The target is the bacterial addiction module toxin RelE.

Target sequence: MNVISRKRLIAFWRLHPDARTPLAAWFGELRKAKWPDTAEVKRRYPSAGFVGRDRIVFNIKGNKYRLVVRYRPPVVFIRFVGTHAEYDRIDAATV

Starting minibinder sequence: GEKKYEKLLRKAIEENNEYYLKEALKEVSAKEMLKWFVKNSDKYDDGDEIIVEKALPYYYAEQAQ

The predicted pose of the binder on its target:
Amino acid sequence: MNVISRKRLIAFWRLHPDARTPLAAWFGELRKAKWPDTAEVKRRYPSAGFVGRDRIVFNIKGNKYRLVVRYRPPVVFIRFVGTHAEYDRIDAATV
Amino acid sequence: GEKKYEKLLRKAIEENNEYYLKEALKEVSAKEMLKWFVKNSDKYDDGDEIIVEKALPYYYAEQAQ
């Protein structure tokens, strides 16, 4: 999958160093993924949420961090990464 | 230096203008165009993702051929 963009992850883990390893692992896995449908996403990430038409919400480092993507194969747009509290203040369906 | 299609794709981002995507497609495939956007994604802001999204229909049409 073509993941846009690592820039958002780097900016976030500079502020939250304990997010670096799990976000880098997530990014590496997504770049290698050949996911034909969302069933494979759910198998790989059982706690992932599906919001609106094309949003996927990932839990990173347990439930400490939330990562929202727009899932448009062959591209995955990173739309949001933040703490649980920051996530509560956004609309995941529209970021 | 920068290739012609790369200048066109940079302009597409800077001006948020699909015209430059269409011009770039005279030089490269939609697949190569998306590769360039992904490779250069750290160099542009969130609003620029709108132009990448506009490129997706060209990619889908290309895959259907």

All structures and binding effects described here are computed predictions rather than measurements.

## Variant 1: V52->Y

The binder mutation V52->Y is predicted to bind worse than the starting design, which remains the incumbent. V52, on helix 4, rests against target I4 and F77. The tyrosine variant cannot be placed reliably, perhaps because that hydrophobic patch leaves too little room for the ring.

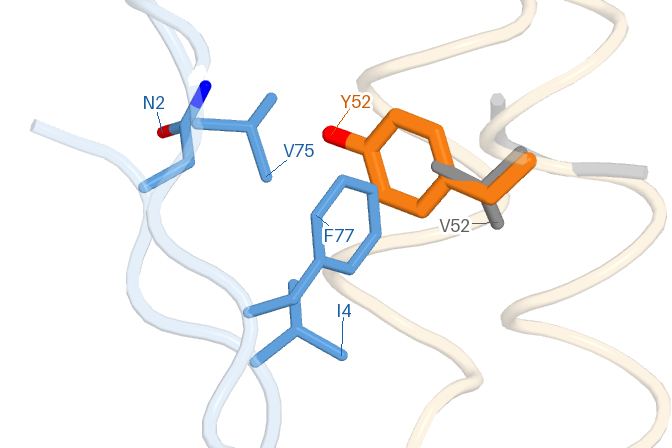
V52->Y beside target I4, V75 and F77, with the old side chain gray, the new one orange and target residues blue. Dashes in these pictures mark polar contacts in a single prediction; the description keeps to bonds found in a majority of the models.

## Variant 2: D45->W + L56->W

Predicted binding is far worse with D45->W + L56->W. In the incumbent, loop residue D45 forms a salt bridge with target K7, and L56 lies against target R72 and F77. No dependable complex emerges, and either lost charge or added bulk could be responsible.

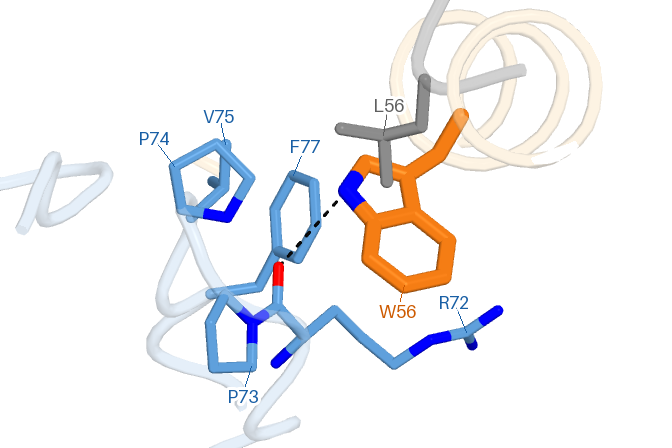
L56->W among target R72, P73, P74 and F77.

## Variant 3: V38->A + Y60->R

V38->A + Y60->R is predicted to bind better and becomes the incumbent. On helix 3, A38 keeps valine's contact with target N2 but gives up target I4. Binder L34 gains contacts with target P74 and V75, and binder S41 with target S5, so the helix may settle closer. R60 retains tyrosine's hydrogen bond to the target P73 backbone, despite the like charge of target R72 nearby. Neither mutation can be credited alone.

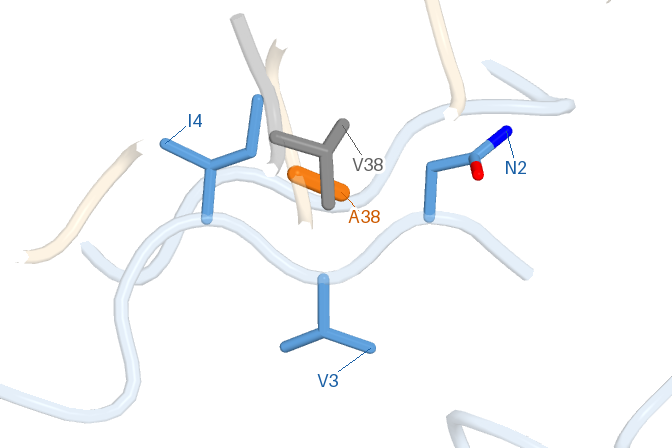
V38->A next to target N2, V3 and I4.

## Variant 4: E49->A + V52->A

With E49->A + V52->A, the design is predicted to bind better, and both mutations are carried forward. Each alanine still touches target F77, although position 49 loses its salt bridge to target R79 and position 52 no longer reaches target I4 or V75. Meanwhile, binder F37 meets target I4, and binder S41 adds hydrogen bonds to the target backbone at V3 and R6. Smaller side chains on helix 4 may let helix 3 fit differently.

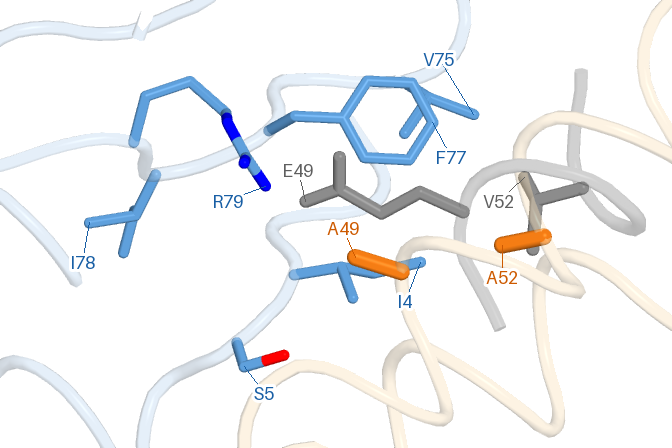
E49->A + V52->A facing target I4, V75, F77 and R79.

## Variant 5: A49->E

The reversion A49->E is predicted to bind far worse, so alanine stays. Glutamate keeps the contact with target F77 and forms salt bridges with target R8 and R79. Other binder contacts shift toward target R6 and K7, with losses at V3, I4 and S5. New salt bridges do not guarantee a better prediction when the rest of the interface rearranges.

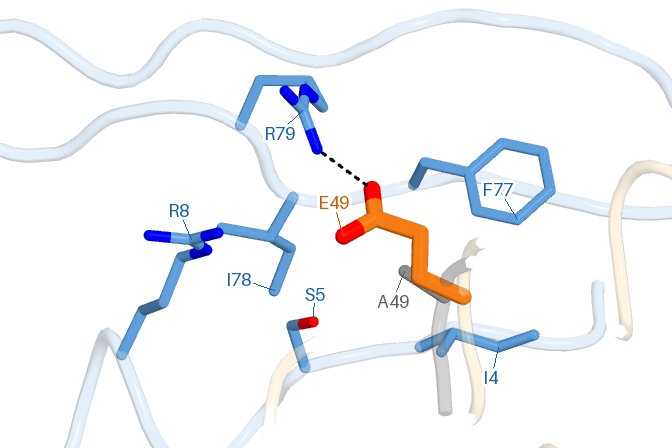
A49->E with target R8, F77 and R79.

## Variant 6: S41->K + L56->E

S41->K + L56->E gives much worse predicted binding. The incumbent's S41 hydrogen-bonds to the target backbone around V3 and R6, while L56 covers target R72 and F77. The variant has no reliable placement. Lysine may be too long for so close an approach, or glutamate too polar beside an aromatic ring.

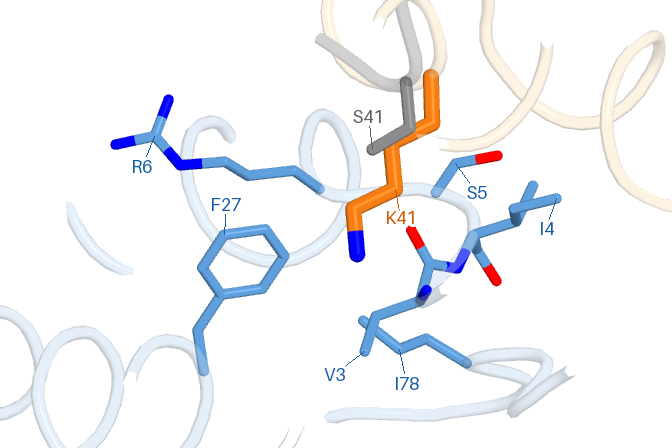
S41->K, laid onto the incumbent's pose, near target V3, I4, S5 and R6.

## Variant 7: E53->K + Y59->F

The pair E53->K + Y59->F is predicted to bind far worse. Binder E53 forms a salt bridge with target R70, and binder Y59 leans on target P74. Reversing a charge beside arginine seems more disruptive than removing a hydroxyl, but the variant's arrangement is uncertain and the two effects are not separated.

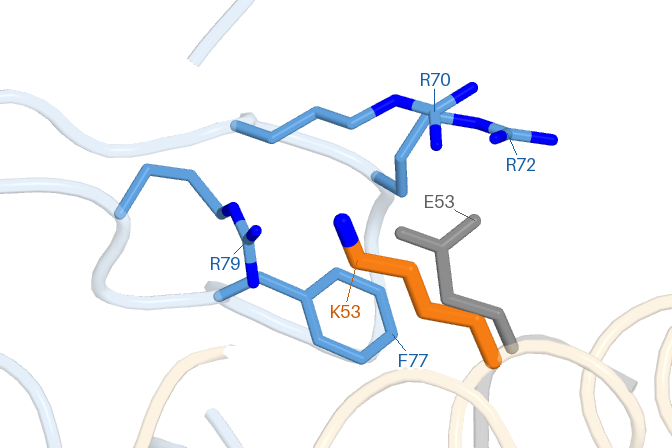
E53->K, overlaid on the incumbent's pose, with target R70, R72, F77 and R79.

## Variant 8: D48->T + A49->F

For D48->T + A49->F, the prediction is far worse binding. Threonine loses aspartate's hydrogen bond to target S5 and finds no lasting partner. Phenylalanine reaches beyond target F77 to I4 and S5, while the helix 3 contacts gained in variant 4 disappear. The ring may be wedging the surfaces apart.

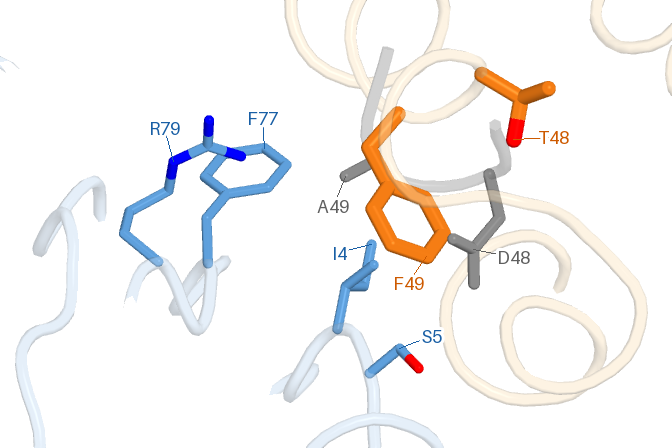
D48->T + A49->F beside target I4, S5, F77 and R79.

## Variant 9: L34->K + D45->N

Combining L34->K + D45->N makes predicted binding much worse. Lysine puts a charge where leucine touches target V75, and asparagine removes the charge that pairs with target K7. Either could matter, and the modelled complex is too uncertain to tell which.

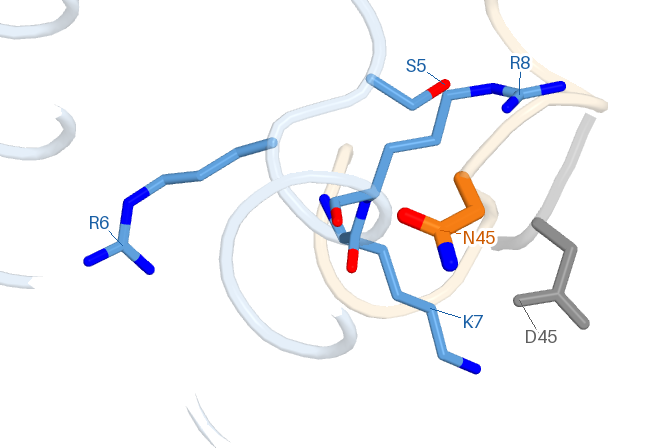
D45->N, superimposed on the incumbent's pose, near target R6, K7 and R8.

## Variant 10: D48->I

D48->I is predicted to bind better and takes over as the incumbent. It exchanges a hydrogen bond to target S5 for only a glancing contact with target I4. Elsewhere, binder D42 gains a salt bridge to target R6 and a hydrogen bond to the target K7 backbone, and binder E53 pairs with target R72, while F37 and S41 of the binder lose contacts. The benefit therefore appears largely indirect.

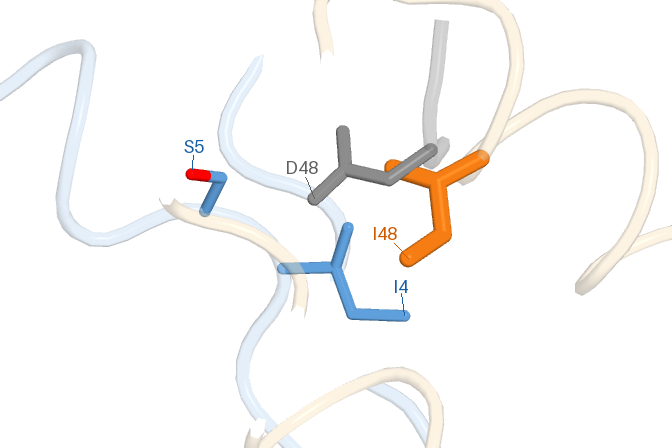
D48->I next to target I4 and S5.

## Variant 11: D42->S + D46->K

Far worse binding is predicted for D42->S + D46->K. The incumbent's D42 pairs with target R6, and its D46 with target R8 and R79. The variant finds no convincing bound position, plausibly because it removes one negative charge and reverses another opposite these arginines.

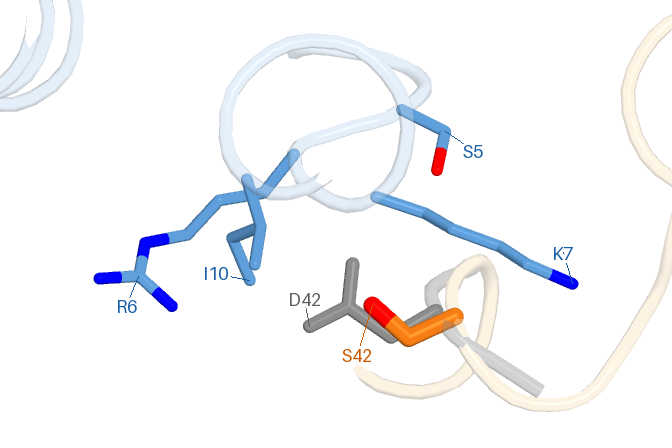
D42->S with target S5, R6, K7 and I10.

## Variant 12: Y59->D

On its own, Y59->D is predicted to bind far worse. Tyrosine sits against target P74, which aspartate only grazes. Aromatic rings pair well with proline, and a short, charged side chain probably cannot replace that surface.

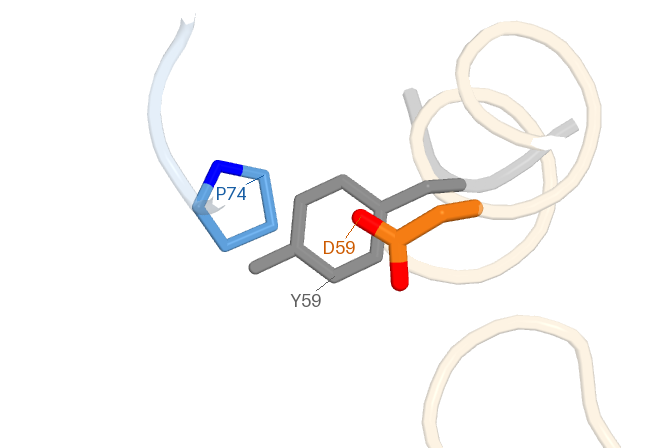
Y59->D opposite target P74.

## Variant 13: S41->A + R60->Y

S41->A + R60->Y leaves predicted binding about the same, and the incumbent stays. Alanine still touches target S5 but lacks serine's other contacts. Tyrosine, like arginine, hydrogen-bonds to the target P73 backbone. The like-charge pairing with target R72 disappears, but so does that residue's salt bridge with binder E53. Both positions may be tolerant, or the effects may cancel.

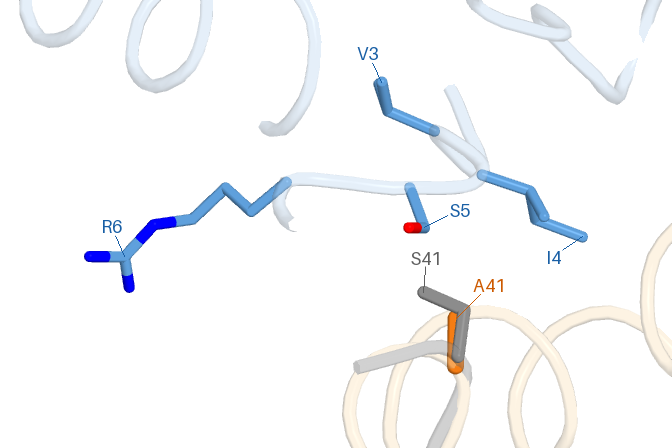
S41->A alongside target V3, I4, S5 and R6.

## Variant 14: A49->L

A49->L is predicted to bind worse. Leucine keeps alanine's contact with target F77 and adds target I4, but binder L34 loses target P74 and binder E53 loses its salt bridge to target R72. Extra bulk here seems to cost contacts farther away.

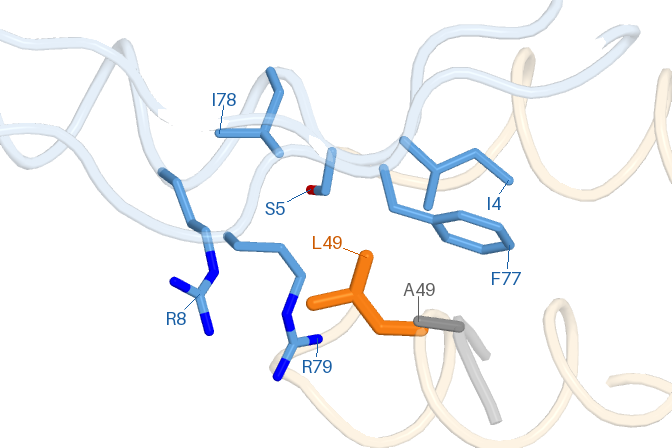
A49->L near target I4, F77 and R79.

## Variant 15: A49->F + L56->V

With A49->F + L56->V, predicted binding is much worse. Phenylalanine spreads from target F77 onto I4, S5, R8 and R79. Valine loses leucine's contact with target F77 and only brushes target R72, and binder R60 loses its hydrogen bond to target P73. A bulge at one position and a gap at the other may unseat helix 4.

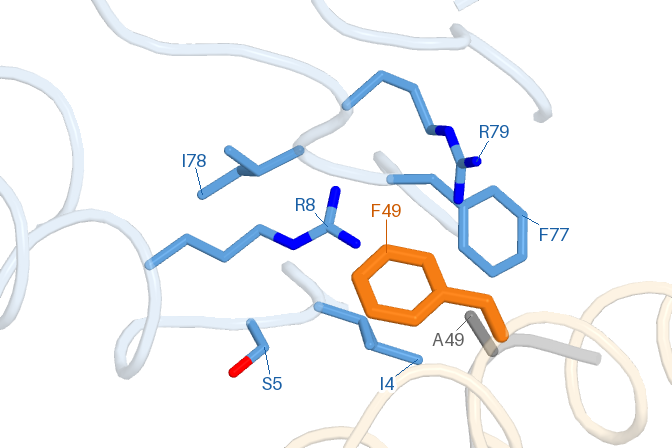
A49->F among target I4, S5, R8, F77 and R79.

## Variant 16: A49->E

Made on the current incumbent, A49->E is predicted to bind about the same and is not kept. Glutamate retains target F77 and adds target I4 and a salt bridge to target R79, while binder D42 loses its bonds to target R6 and K7. Variant 5 differs only in having aspartate rather than isoleucine at binder position 48, so its large penalty may reflect two adjacent acids. A mutation's effect depends on its neighbors.

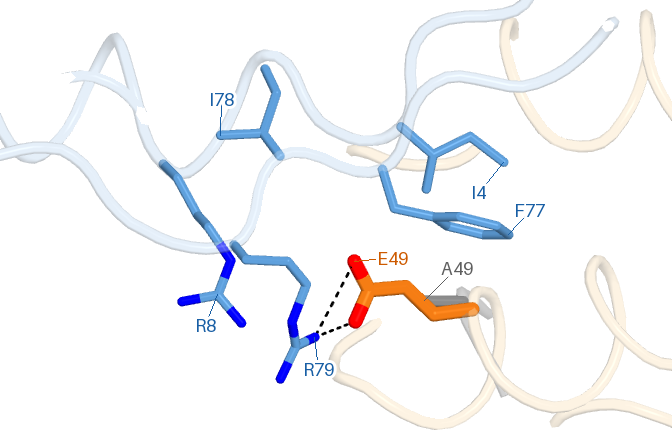
A49->E beside target I4, R8, F77 and R79.

## The final design and what the predictions favor

The best design is variant 10, which carries V38->A + D48->I + E49->A + V52->A + Y60->R. It has a confidently modelled interface and is predicted to bind far better than the start.

Final sequence: GEKKYEKLLRKAIEENNEYYLKEALKEVSAKEMLKWFAKNSDKYDDGIAIIAEKALPYYRAEQAQ

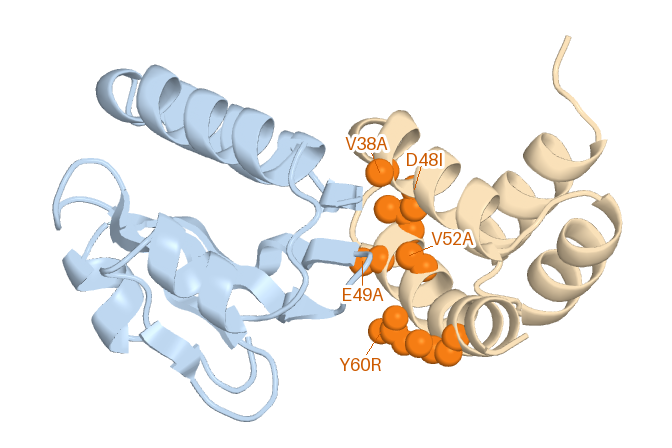
The final complex, with the target pale blue, the binder pale orange and side chains that differ from the start as orange spheres.

Against RelE, the predictions favor acidic side chains facing the target's basic residues: binder D42 at target R6, D45 at K7, D46 at R8 and R79, and E53 at R70 and R72. Every variant that replaces one of these acids fares far worse, although each carries two mutations.

They also favor nonpolar cover, with binder L34 on target P74 and V75, binder L56 on target F77 and R72, and an aromatic ring at binder position 59 against target P74. Small side chains suit the close approaches, with A38 and S41 along the target's first strand and A49 and A52 over target F77. Binder position 48 does better with isoleucine than aspartate, and either arginine or tyrosine at 60 reaches the target backbone.

The changes to avoid are bulky hydrophobic residues at binder positions 49 and 52, acids at both 48 and 49, aspartate at 59 and, probably, lysine in place of the acids that face the target's arginines.